# Mutating a minibinder against the FZ domain of Frizzled and smoothened-like protein Q

The target was the FZ domain of *Dictyostelium discoideum* Frizzled and smoothened-like protein Q. All structures and binding changes here were computed, not observed experimentally.

Target sequence: KLGGSCELIDSNSPCFSKLNYTNFYLQPGDSITQLNKNVSDIIRMLEFTTPECKPNAINIMCLKSYPKCETYNETLSNNTNIIFNLPSLPCNSICLKAETPCKIFIDNFIKDLSCNSNFSNGAPMFPINST

Starting 65-residue binder: MNAETKYVIKFIAALWSKKEFEDDIAEIKSLIVKALARGDMKEYNELERALGLGLRIYKRMFKPH

The binder engaged mainly through helices 1 and 3. On helix 1, Glu4 and Thr5 hydrogen-bonded to target Ser77 and Asn78, while Val8, Ile9, Ile12 and Leu15 covered target Leu2, Leu76, Ile82, Phe84 and Leu86. Helix 3 stretched from Arg49, against target Ser77, to Met61 and Phe62, against target Leu86, Pro87 and Ala123. This design was the first baseline, meaning the best so far.

## 1. Trp16Thr and Phe62Leu

The predicted effect of mutating tryptophan 16 to threonine and phenylalanine 62 to leucine was negative. Loop residue Trp16 had rested against target Tyr25, Gln27 and Pro28, and Phe62 against target Ala123. Losing aromatic surface may have mattered, but the variant could not be placed reliably, and neither mutation was isolated.

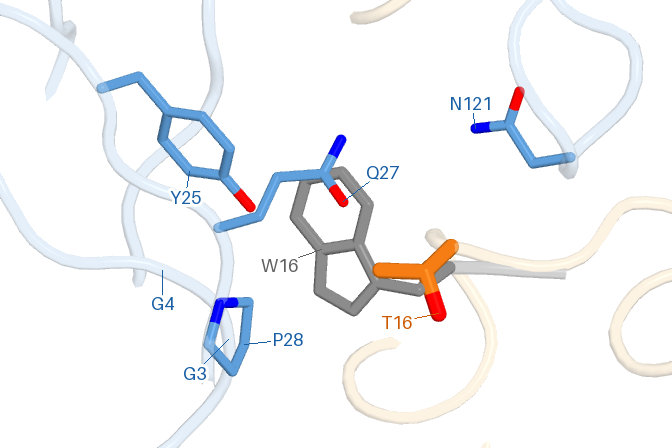
Tryptophan 16 (gray) to threonine (orange), with target residues including Tyr25, Gln27 and Pro28 in blue. Each close-up shows one of several predicted models, with close polar atoms joined by dashes; the text follows the consensus of the predictions, so the two can differ.

## 2. Thr5Met

Threonine 5 to methionine gave a binder predicted to be about as tight as the baseline, which was kept. This helix 1 position stayed against target Leu76 and exchanged a hydrogen bond to target Asn78 for packing with target Thr80 and Ile82, apparently an even trade.

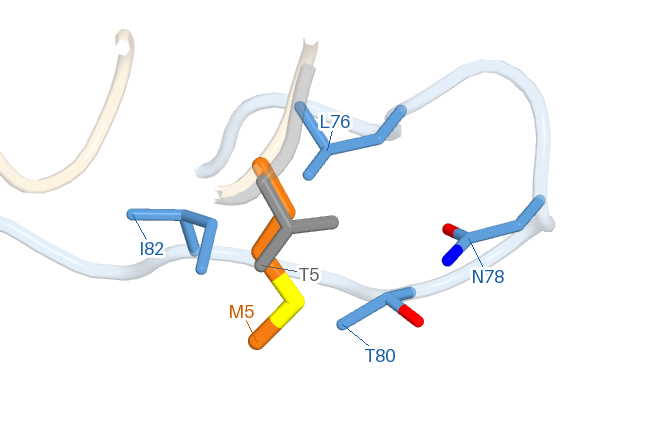
Threonine 5 to methionine, with target Leu76, Asn78, Thr80 and Ile82.

## 3. Asn2Arg and His65Ser

Once asparagine 2 was changed to arginine and histidine 65 to serine, modelled binding was slightly looser. Both end residues had only grazed the target. Arg2 now hydrogen-bonded to target Ser77, and Ser65 to target Asn129. However, binder Thr5 and Leu15 lost their bonds to target Asn78 and Asn121, perhaps offsetting those gains.

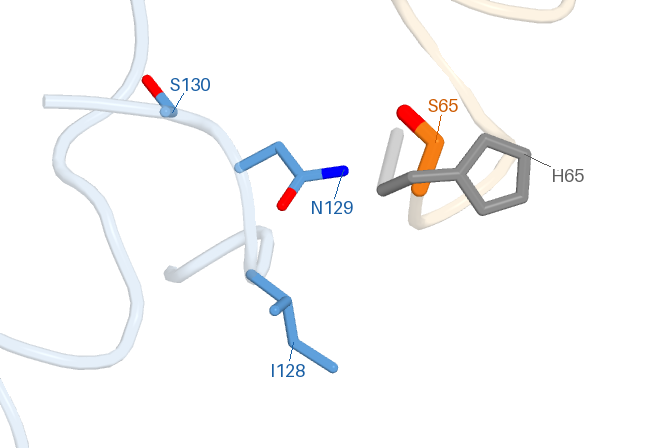
Histidine 65 to serine, with target Ile128, Asn129 and Ser130.

## 4. Glu4Phe

The effect of glutamate 4 to phenylalanine on predicted binding was strongly negative. From helix 1, Glu4 had lain against target Leu76 and hydrogen-bonded to both the backbone and side chain of target Ser77. A phenyl ring cannot make those bonds, a likely cause, although there was no dependable structure to check.

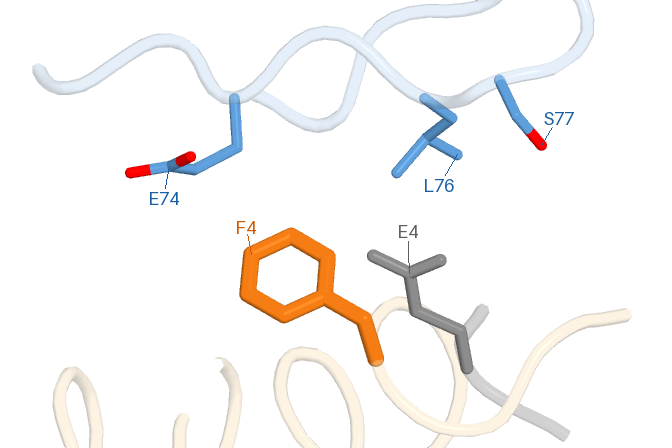
Glutamate 4 to phenylalanine, with target Glu74, Leu76 and Ser77.

## 5. Arg49Thr and His65Leu

Arginine 49 to threonine was evaluated with histidine 65 to leucine, and the result was a looser predicted binder than the baseline. The shorter Thr49 scarcely reached target Ser77, losing arginine's hydrogen bond. Leu65 gained packing and backbone bonds with target Asn129, while binder Glu4 and Ile9 slipped off target Leu76 and Leu2.

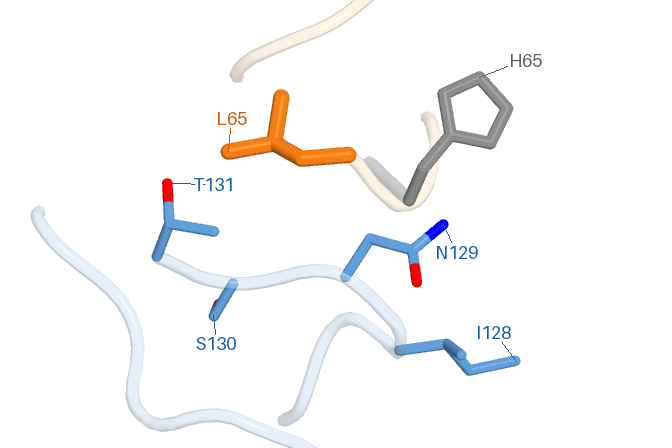
Histidine 65 to leucine, with target Ile128 through Thr131.

## 6. Ile9Trp and Ile12Met

With isoleucine 9 changed to tryptophan and isoleucine 12 to methionine, the design was predicted to bind more loosely. Both helix 1 isoleucines had touched target Leu2, and Ile12 also met target Phe84. The bulky indole may have crowded this patch, but the variant's placement was too uncertain to tell.

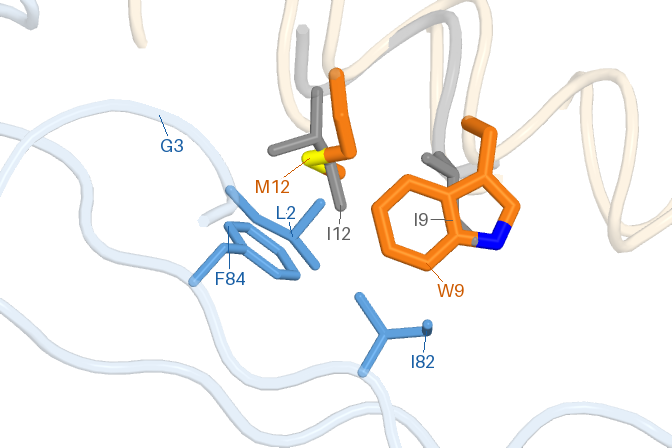
Isoleucine 9 to tryptophan and isoleucine 12 to methionine, with target Leu2, Gly3, Ile82 and Phe84.

## 7. Arg49Lys

The computed effect of arginine 49 to lysine was neutral, and the baseline stayed. Lysine lost the packing against target Ser77 but kept the hydrogen bond, suggesting that another long, positively charged donor could serve here.

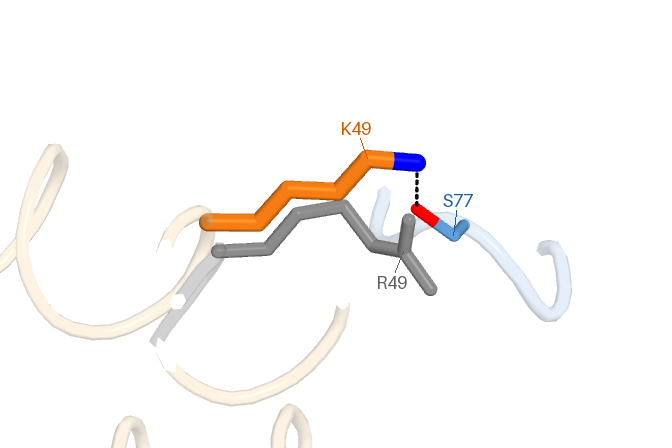
Arginine 49 to lysine, with target Ser77.

## 8. Leu53Ser and Met61Lys

Leucine 53 to serine with methionine 61 to lysine produced a far looser predicted binder. On helix 3, Leu53 had leaned on target Glu74, and Met61 on target Leu86 and Pro87. No trustworthy arrangement emerged, but two polar replacements plausibly disrupted this helix's nonpolar face.

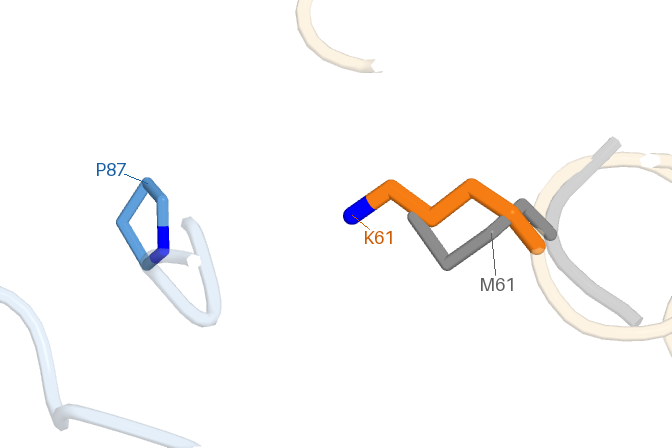
Methionine 61 to lysine, with target Pro87 and the old binder overlaid on the new pose.

## 9. Leu53Ile and Pro64Arg

Once leucine 53 was changed to isoleucine and proline 64 to arginine, modelled binding was tighter. Ile53 kept the contact with target Glu74. In the binder's tail, Pro64 had merely brushed target Pro127 and Ile128. Arg64 hydrogen-bonded to target Asn118 and the backbones of Cys115, Asn116 and Phe126. It also lay against target Asn116, Pro124 and Ile128, and bonded backbone to backbone with Ile128.

Arginine's many donors suit a loop with exposed carbonyls, making it the likelier contributor, though it was not tested alone. Both mutations entered the baseline.

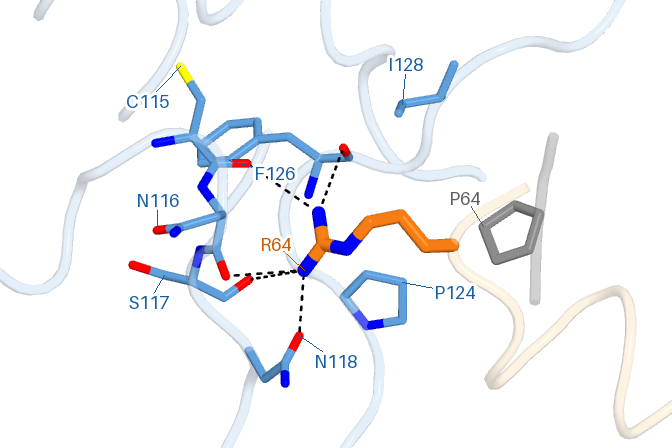
Proline 64 to arginine, with target residues including Cys115, Asn116, Asn118, Phe126 and Ile128.

## 10. Met61Trp

The predicted effect of methionine 61 to tryptophan was negative. In this baseline Met61 touched target Pro87, and tryptophan added target Leu86, Leu89, Phe119 and Ala123. Neighbouring binder residues Arg60 and Phe62, however, lost contact with target Leu86 and Asn121. The ring may have won its extra surface by displacing them.

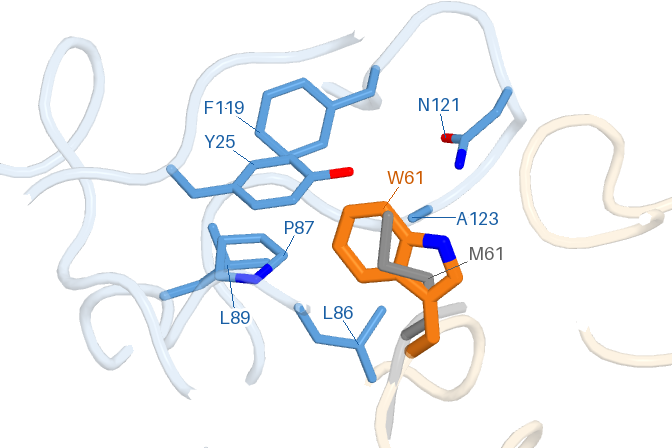
Methionine 61 to tryptophan, with target residues including Leu86, Pro87, Leu89, Phe119 and Ala123.

## 11. Ile12Lys

Isoleucine 12 to lysine gave a tighter predicted binder and became the baseline. Lys12 gave up target Leu2, stayed against target Phe84 and hydrogen-bonded to the backbone of target Ile83. Its carbon chain probably preserved the packing while its amine reached a strand carbonyl. Binder Val8 and Leu15 also gained contact with target Phe84, although binder Arg64 lost its bond to target Phe126.

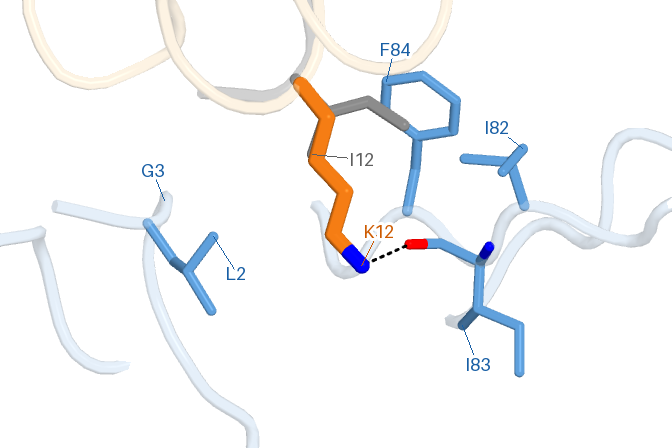
Isoleucine 12 to lysine, with target residues including Leu2, Ile83 and Phe84.

## 12. Phe11Leu and Trp16Gly

With phenylalanine 11 changed to leucine and tryptophan 16 to glycine, the design was predicted to bind more tightly, and both mutations were carried forward. In the preceding baseline, Phe11 and Trp16 only skimmed target Phe84 and Asn121, respectively. Leu11 made no lasting contact, but the Gly16 backbone and binder Glu20 both hydrogen-bonded to the backbone of target Lys1. A small, flexible loop residue may have let the target's N-terminus approach, though glycine's share was not isolated.

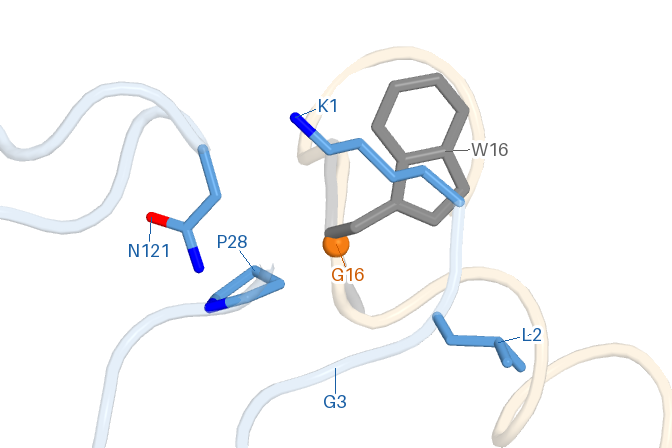
Tryptophan 16 to glycine, with target Lys1, Leu2, Gly3, Pro28 and Asn121.

## 13. Lys18Asn and Arg49Leu

The computed effect of lysine 18 to asparagine with arginine 49 to leucine was strongly negative. On helix 2, Asn18 retained lysine's contacts with target Asn121 and Gly122. Leu49 could not hydrogen-bond to target Ser77, and the bonds from binder Gly16 and Glu20 to target Lys1 also vanished. Either mutation could have contributed.

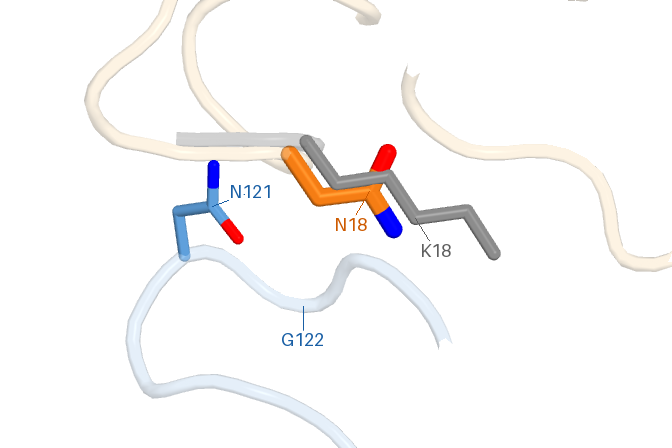
Lysine 18 to asparagine, with target Asn121 and Gly122.

## 14. Arg49Gln and Arg64Val

Arginine 49 to glutamine was evaluated with arginine 64 to valine, giving a looser predicted binder than the baseline. Gln49 hardly met target Ser77. Val64 kept only the packing against target Pro124, losing all of arginine's hydrogen bonds, and the bonds to target Lys1 disappeared too. These polar losses probably explained the decline.

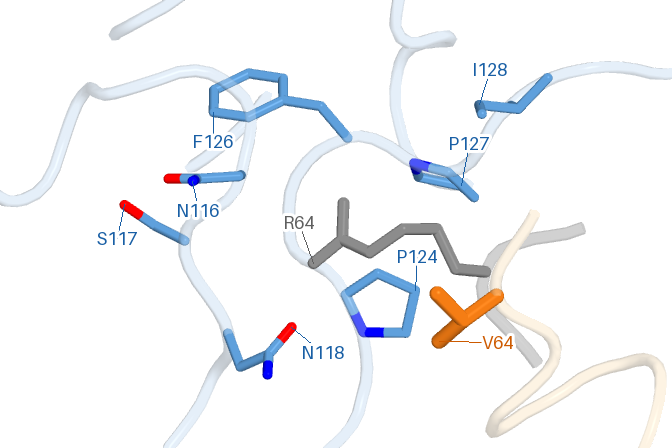
Arginine 64 to valine, with target residues including Asn116, Asn118, Pro124 and Ile128.

## The best design and what the target favored

Design 12 was best, with far tighter predicted binding than the start. Its changed residues were Leu11, Lys12, Gly16, Ile53 and Arg64.

Final sequence: MNAETKYVIKLKAALGSKKEFEDDIAEIKSLIVKALARGDMKEYNELERALGIGLRIYKRMFKRH

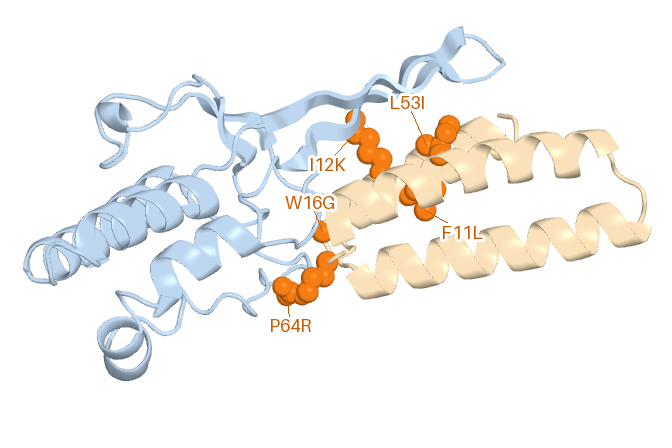
The final complex, with the target pale blue, the binder pale orange and the mutated side chains as orange spheres.

The predictions favored a nonpolar centre, with binder Val8, Leu15, Ile53, Ile57 and Met61 covering the target strand around Ile82, Phe84, Leu86 and Pro87. Around it, they favored side chains able to reach hydrogen-bond partners: glutamate at binder position 4 and arginine or lysine at 49 for target Ser77, lysine at 12 for the target Ile83 backbone, and arginine at 64 for the target loop from Cys115 to Ile128. Glycine at binder position 16 appeared to suit the target's N-terminus.

The predictions disfavored phenylalanine at binder position 4 and tryptophan at 61. They also disfavored shorter, uncharged residues at 49 and polar replacements at 53 and 61 together, although these lessons, like those at 16 and 64, rested on paired mutations. Extra contacts at the binder's very ends, or from added bulk, brought no predicted gain when existing ones were lost.